# Designing an antibody Fv against the pyocin activator PrtN

The starting design was an antibody Fv that sat across a helix and the following loop of its target, pyocin activator protein PrtN from Pseudomonadota.

Target sequence: MKTEFVLLACYEKPLIPLETFCTDIMGIKLQTARNRIAAGTFPVPLTRTGSSPMVHISDAAKYIDQQRESAA

Starting design: VH: QVQLQQSGPRLVRPSQTLSLTCAISGDSISSSSSAHSWIRQSPSRGLEWLGRTNLYLGGSNYYAVSVKSRITVNPDTSRNQFTLQLNSVTPEDTALYYCARYTYDDESDDVKFYWGQGTLVTVSS VL: QSALTQPASVSGSPGQSITISCTGTSSDVGDGVFVSWYQQHPDKAPKVLLYDVSQRPSGVSSRFSGSKSGNTASLTISGLQAEDQADYHCSSNDKNNRQVFGGGTKLTVL

Co-folded model of the target and the binder:
Amino acid sequence: MKTEFVLLACYEKPLIPLETFCTDIMGIKLQTARNRIAAGTFPVPLTRTGSSPMVHISDAAKYIDQQRESAA
Amino acid sequence: QVQLQQSGPRLVRPSQTLSLTCAISGDSISSSSSAHSWIRQSPSRGLEWLGRTNLYLGGSNYYAVSVKSRITVNPDTSRNQFTLQLNSVTPEDTALYYCARYTYDDESDDVKFYWGQGTLVTVSS
Amino acid sequence: QSALTQPASVSGSPGQSITISCTGTSSDVGDGVFVSWYQQHPDKAPKVLLYDVSQRPSGVSSRFSGSKSGNTASLTISGLQAEDQADYHCSSNDKNNRQVFGGGTKLTVL
Repeated sequence: MKTEFVLLACYEKPLIPLETFCTDIMGIKLQTARNRIAAGTFPVPLTRTGSSPMVHISDAAKYIDQQRESAA
Repeated sequence: QVQLQQSGPRLVRPSQTLSLTCAISGDSISSSSSAHSWIRQSPSRGLEWLGRTNLYLGGSNYYAVSVKSRITVNPDTSRNQFTLQLNSVTPEDTALYYCARYTYDDESDDVKFYWGQGTLVTVSS
Repeated sequence: QSALTQPASVSGSPGQSITISCTGTSSDVGDGVFVSWYQQHPDKAPKVLLYDVSQRPSGVSSRFSGSKSGNTASLTISGLQAEDQADYHCSSNDKNNRQVFGGGTKLTVL
């Protein structure tokens, strides 16, 4: 089953908040993610909904798959 | 120790293309912890960010709206450098041009910032 | 392109504290927006003092602090020293991930 479909089943929407992506998927603090963003090196594209940064499920899935390939 | 070394012409005629190069020593331009930018400064407009290139996952170039139709920022991984090309320049493009590298540092969980020394480019006949 | 407003100049005496403001729209300075501060001495490249409002890179003195309230970010310099005389620029990312700078503030230490 594709990672994207697993994530959509878990979150039931195409965009998840940055904090949720950080805690559930990356295992890092929100401020660490914000430091990566400030450096321009955060590993997934971000979208804003209002003032809140969001991650698209497709991009979250790509991140997961790439981490699995790097570990191999 | 990371250093940024700028090169390129100091005089460019109107309607020509301005090309500047920023060479990086001490680390790879392909580093997933770093992104690279061009910024210019003039007395009339102050600091202006021109664009950023990022080679990491999902990477994209972002350009300032004011120059988007004329600008290209190109990484060159084989030479460990990145370039600015600004087409169709006018005297209003006269400025001090800086390259910059922003690096996330895993050990301190903060950001390190590296700047070139600047290149003053004059656009005139 | 400058969507951020800073005072043109401020001054202070050695040992005092001063604050430099940076004001914009909610999309340029509001909640969640990244705001950075740069110090620039004559004929030198800018140096980052603060990023993401209040984060200090390694090697930057704790005399420099930052805050944000509403659509205004503030840089505070405590214990002013002669070497603090410089230009100070604020910066933020707009809603399209483009960086913008304020007009700059000249600090004079008297």

All structures and binding outcomes here are computational estimates, and none has been measured. Numbering runs sequentially along each chain. Antibody residues are labelled heavy or light, and all others belong to the target.

CDR-H3 followed the helix: heavy D109 hydrogen-bonded to T32 and, through its backbone, to N35, while heavy Y102, Y104 and V111 covered target N35, R36 and A39. Light D52 formed a salt bridge with R34, and light F34 lay against target R34, I37 and A38. CDR-H1 and CDR-H2 met the loop at G40 and P43.

## The heavy-chain loops and their light-chain neighbours

The first candidate combined heavy L57->I, heavy Y104->F and light N97->D. It came out ahead in the prediction and became the incumbent, the design on which further mutations were built. Heavy position 57 traded P43 for Q66, and heavy F104 added T32 to its contacts with N35 and R36. Light D97 had no steady partner. No single mutation could be credited.

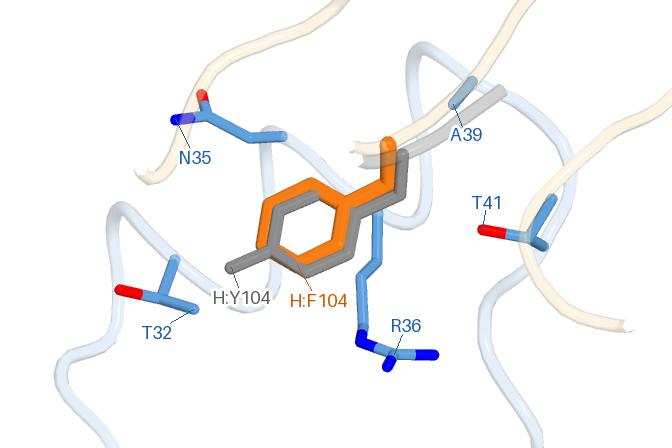
Heavy Y104->F near target T32, N35 and R36, with the old side chain gray, the new one orange and target residues blue. Here and below, any dashes link polar atoms that lie close in one sampled model; the text follows the consensus of the predictions, so the two can differ.

Heavy Y56->V, Y102->R and D110->S with light Y51->K scored far below the incumbent and could not be placed reliably. The three tyrosines had covered target T41 to P43, A39, N35 and A38, so replacing their broad rings with small or charged groups probably removed useful packing.

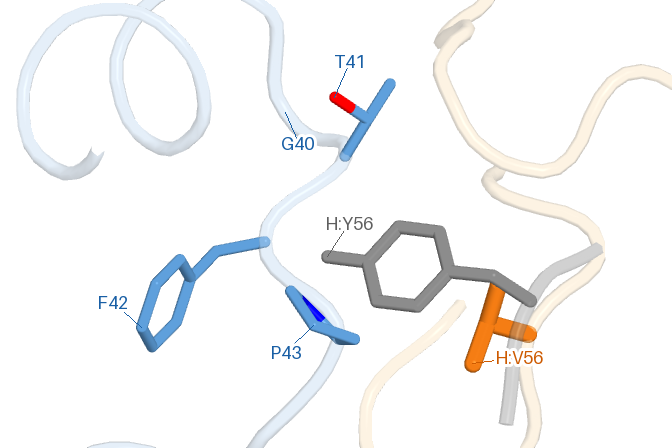
Heavy Y56->V, overlaid on the earlier pose, beside target G40 to P43.

With heavy S34->Q and D109->H, the modelled interaction got much weaker, and its geometry was uncertain. Heavy S34 had only grazed T41, whereas heavy D109 had bonded to T32 and N35, making the lost aspartate the likelier cause.

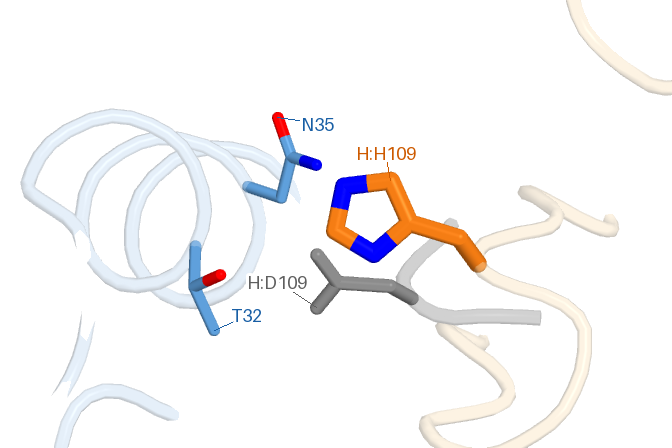
Heavy D109->H, overlaid on the earlier pose, with target T32 and N35.

Heavy Y102->E and F104->W plus light V33->D and Q55->Y fell far behind in the prediction, with no dependable binding mode. A carboxylate replaced the ring against target A39, and larger groups replaced those beside N35 and Q31. Either buried charge or crowding could have been responsible.

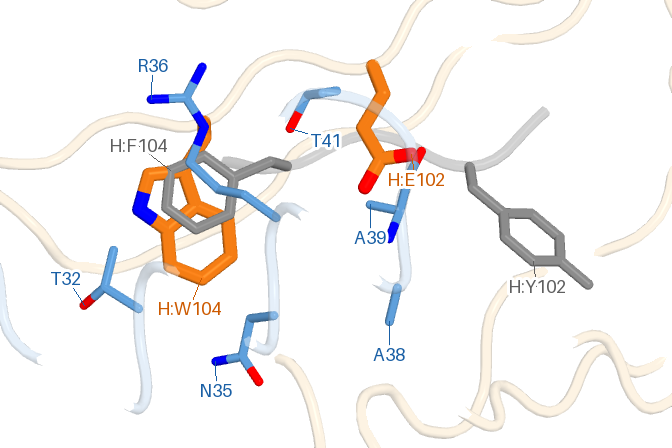
Heavy F104->W and Y102->E near target N35, R36 and A39.

Next, heavy I57->P and F104->Y scored above the incumbent and were carried forward. The proline gave up Q66 and only brushed P43. The restored tyrosine kept N35 and R36 but left T32, while heavy D109 gained another hydrogen bond to N35. The first candidate's added contacts with Q66 and T32 thus appeared dispensable.

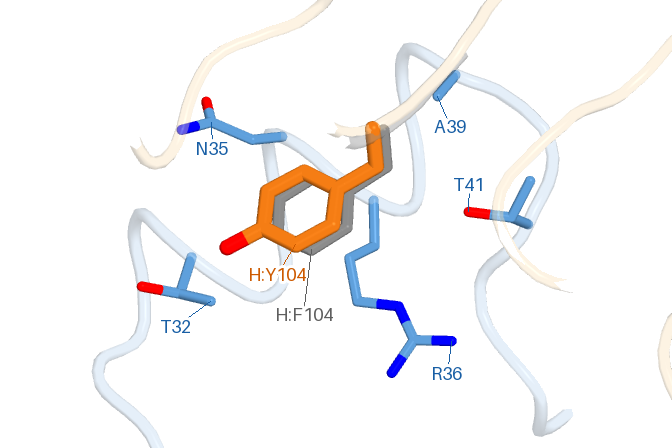
Heavy F104->Y beside target T32, N35 and R36.

Pairing heavy A35->D with light D52->E made the modelled interaction far weaker and left the placement unresolved. Aspartate may have been too polar where alanine had fitted against G40, or the longer glutamate may have disturbed the bonds to Q31 and R34.

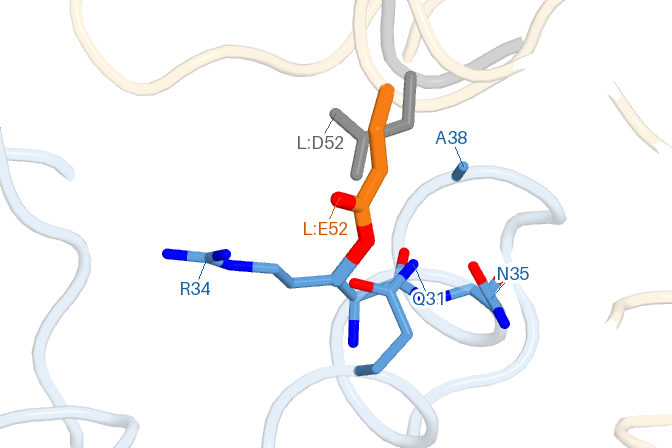
Light D52->E near target Q31 and R34.

Heavy A35->F, R52->A and Y102->V scored far lower. The phenylalanine reached A39 as well as G40, and the valine kept A39, but the Fv shifted and heavy V111 lost its own A39 contact. The arginine's faint touch on G40 also disappeared. Redistributing bulk here seemed to upset the fit.

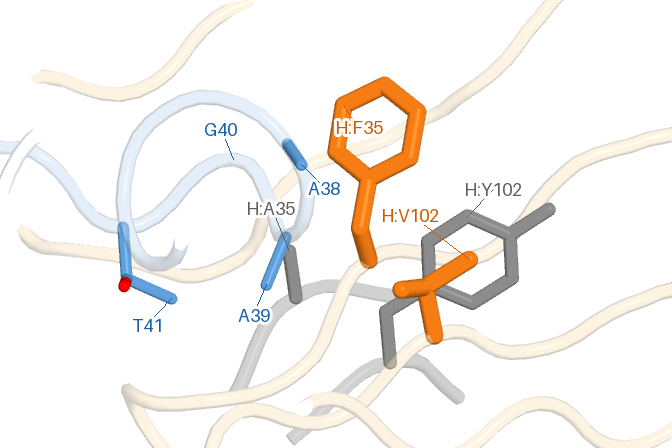
Heavy A35->F and Y102->V around target A39 and G40.

## The light-chain face near target R34

Heavy T103->V with light D31->E and Q55->T came out behind in the prediction. The longer light E31 reached S51 more fully, but light T55 nearly lost Q31, and heavy position 103 stayed peripheral. Hydrogen bonds from light G32 to R34 and light D52 to Q31 vanished, perhaps outweighing new contacts from heavy Y56 to T41 and F42.

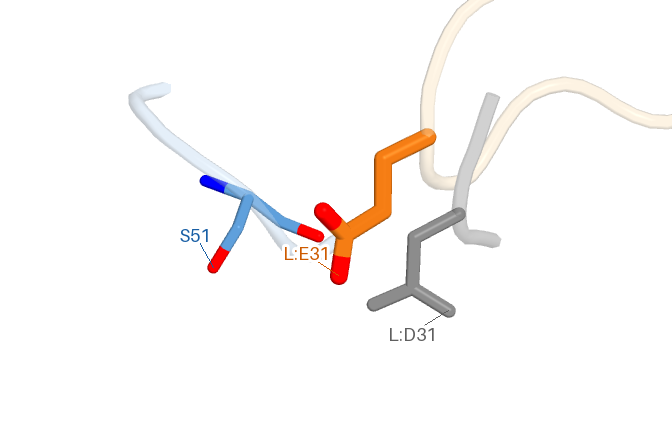
Light D31->E beside target S51.

Light F34->D and D52->W scored below the incumbent. The tryptophan took over packing against R34 and I37 and bonded to the R34 backbone, but the salt bridge was gone. Light D34 merely skimmed A38, so its charge may have gone uncompensated.

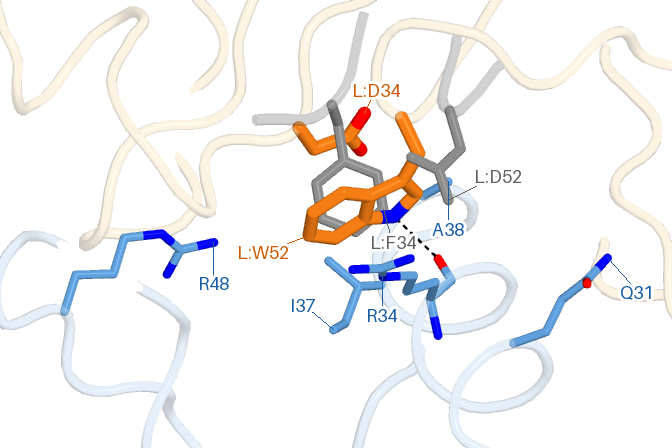
Light D52->W and F34->D with target R34, I37, A38 and R48.

For heavy K112->R with light D31->E and D97->N, the prediction was far worse and gave no trustworthy arrangement. Heavy K112 had lacked a steady partner, and the two light residues had only skirted S51 and R48. Those contacts did not explain the drop.

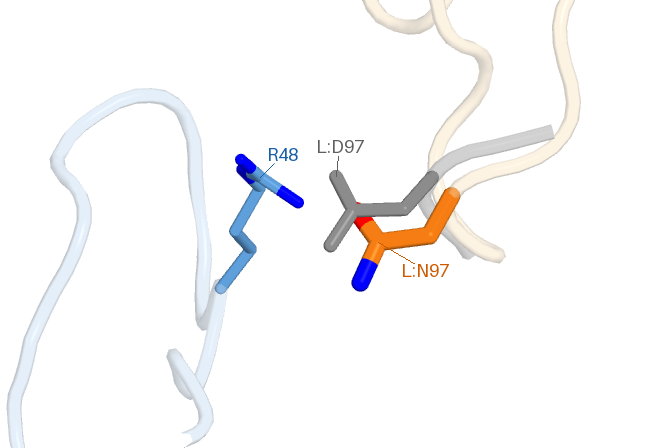
Light D97->N, overlaid on the earlier pose, near target R48.

Heavy S34->Y and V111->W with light D31->N and V33->D landed far behind, without a credible docking. Only heavy V111 had made substantial contact, against N35 and A39, and tryptophan may have been too large for that space.

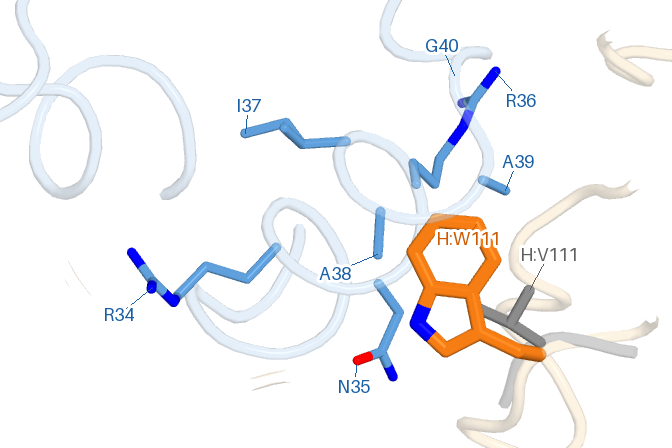
Heavy V111->W, overlaid on the earlier pose, along target R34 to G40.

Light G30->R, F34->D, D52->W and D97->N made the modelled interaction stronger, and all four entered the incumbent. Light W52 again covered R34 and I37, but light D34 now formed a salt bridge with R48. Light N97 hydrogen-bonded to R48 and the L46 backbone, light D31 met G50, and light V33 met S51 and P53.

The same aspartate and tryptophan had lost on their own, so the difference lay in adding light G30->R and D97->N. The asparagine offered a plausible reason, since its amide can donate a hydrogen bond where aspartate cannot. However, it had also appeared in a losing combination, and light R30, though without steady target contact, may have reshaped its loop.

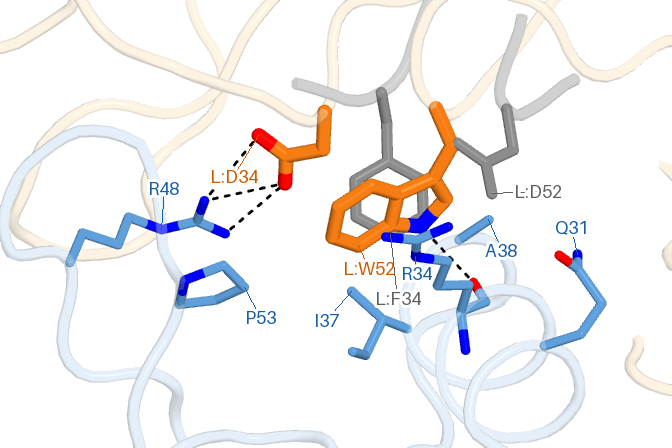
Light D52->W and F34->D among target R34, I37, R48 and P53.

## Both chains along the helix and adjoining loop

Heavy Y104->F and D109->M with light D34->T scored far below the new incumbent, and no reliable complex emerged. Methionine could not reproduce the aspartate's side-chain bonds to T32 and N35, nor threonine the salt bridge to R48. Both were likelier causes than the previously tolerated phenylalanine.

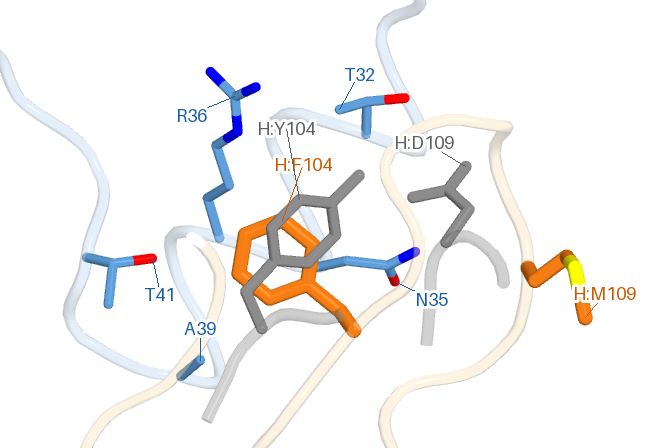
Heavy Y104->F and D109->M near target T32, N35 and R36.

The modelled interaction weakened sharply with heavy S33->H and P57->S plus light W52->D and Q55->N. The histidine reached R36 and the R34 salt bridge returned. However, the tryptophan's I37 packing and backbone bond were lost, along with the hydrogen bond to Q31 and light-chain contacts with target G50, S51 and P53. The salt bridge apparently could not compensate.

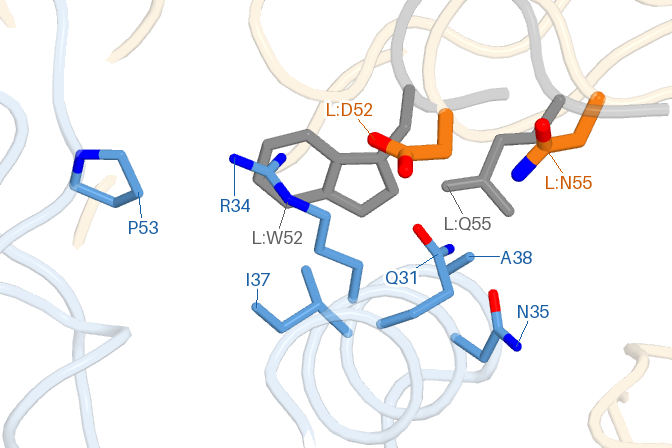
Light W52->D and Q55->N beside target Q31, R34 and I37.

Heavy S32->N, Y56->M, Y104->Q and V111->T came out far behind, with the Fv's position uncertain. The candidate removed rings that had rested on P43, N35 and R36 and added polarity where valine had met A39, probably eroding the packing.

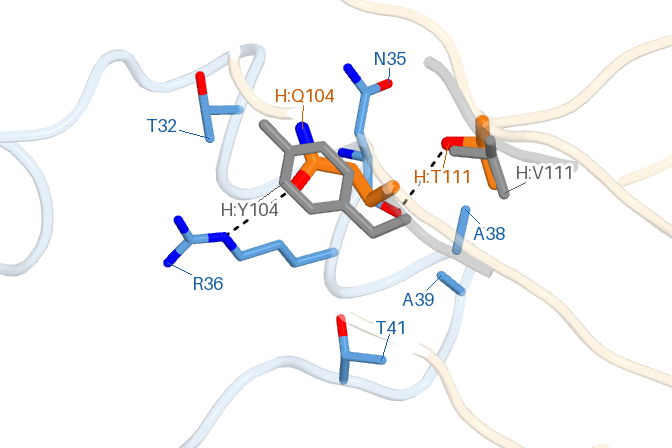
Heavy Y104->Q and V111->T near target N35, R36 and A39.

Heavy Y104->P and D110->P scored far lower. Heavy P104 still touched the helix and heavy D106 gained a salt bridge to R36, but the Fv moved. Heavy A35 lost G40, heavy Y56 lost P43, and heavy D109 lost its hydrogen bond to T32. The prolines may have forced CDR-H3 into a less suitable shape.

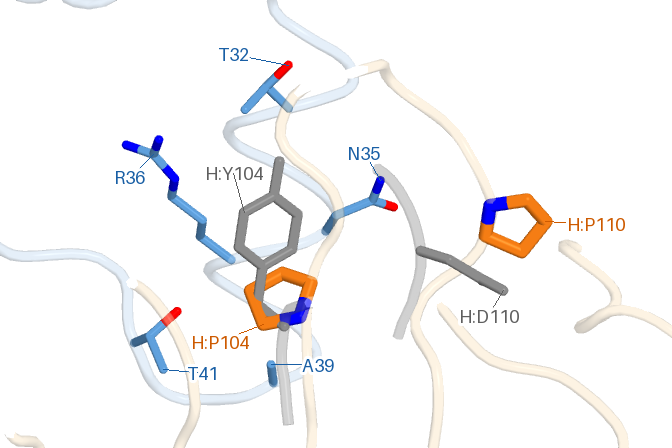
Heavy Y104->P and D110->P with target T32, N35, R36 and A39.

Heavy Y56->F and P57->V with light D31->N scored about level with the incumbent, which was retained. The ring moved from P43 to T41, while heavy V57 and light N31 had no lasting contacts. This suggested some freedom at these edges.

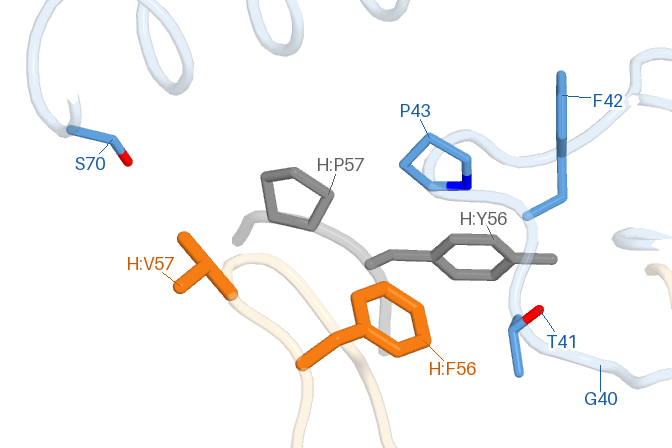
Heavy Y56->F and P57->V near target T41 to P43, with the old binder overlaid on the new pose.

## What the predictions favor for PrtN

The twelfth candidate was the best overall, differing from the start by heavy L57->P and light G30->R, F34->D and D52->W. It scored far above the starting design, and its predicted interface was moderately confident.

Final design: VH: QVQLQQSGPRLVRPSQTLSLTCAISGDSISSSSSAHSWIRQSPSRGLEWLGRTNLYPGGSNYYAVSVKSRITVNPDTSRNQFTLQLNSVTPEDTALYYCARYTYDDESDDVKFYWGQGTLVTVSS VL: QSALTQPASVSGSPGQSITISCTGTSSDVRDGVDVSWYQQHPDKAPKVLLYWVSQRPSGVSSRFSGSKSGNTASLTISGLQAEDQADYHCSSNDKNNRQVFGGGTKLTVL

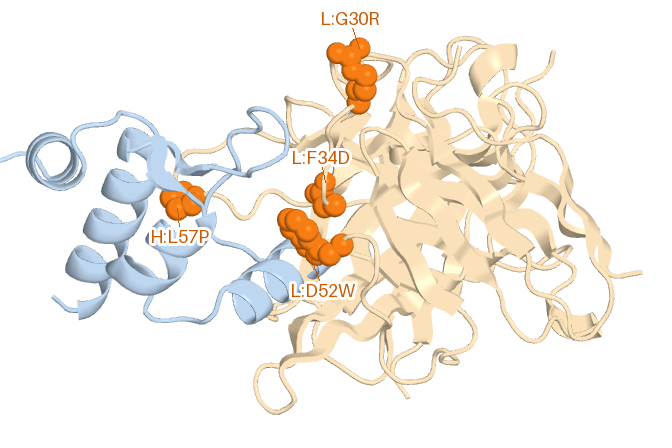
The whole final complex, with the target pale blue, the binder pale orange and side chains that differ from the start as orange spheres.

Along the helix, the predictions favored an aspartate at heavy 109 for target T32 and N35, surrounded by aromatic rings at heavy 102, heavy 104 and light 51 and a compact valine at heavy 111. At the adjoining loop, they favored a small residue at heavy 35 and a ring at heavy 56, while heavy 57 was more forgiving.

On the light chain, they favored a combination: tryptophan at 52 against target R34 and I37, glutamine at 55 for Q31, and aspartate at 34 with asparagine at 97 around R48. Since mutations always came in groups, these individual preferences remain inferences. The predictions argued against extra bulk or unpaired charge near target A39 and G40, stripping the central aromatics, replacing heavy D109, and putting prolines at heavy 104 and 110.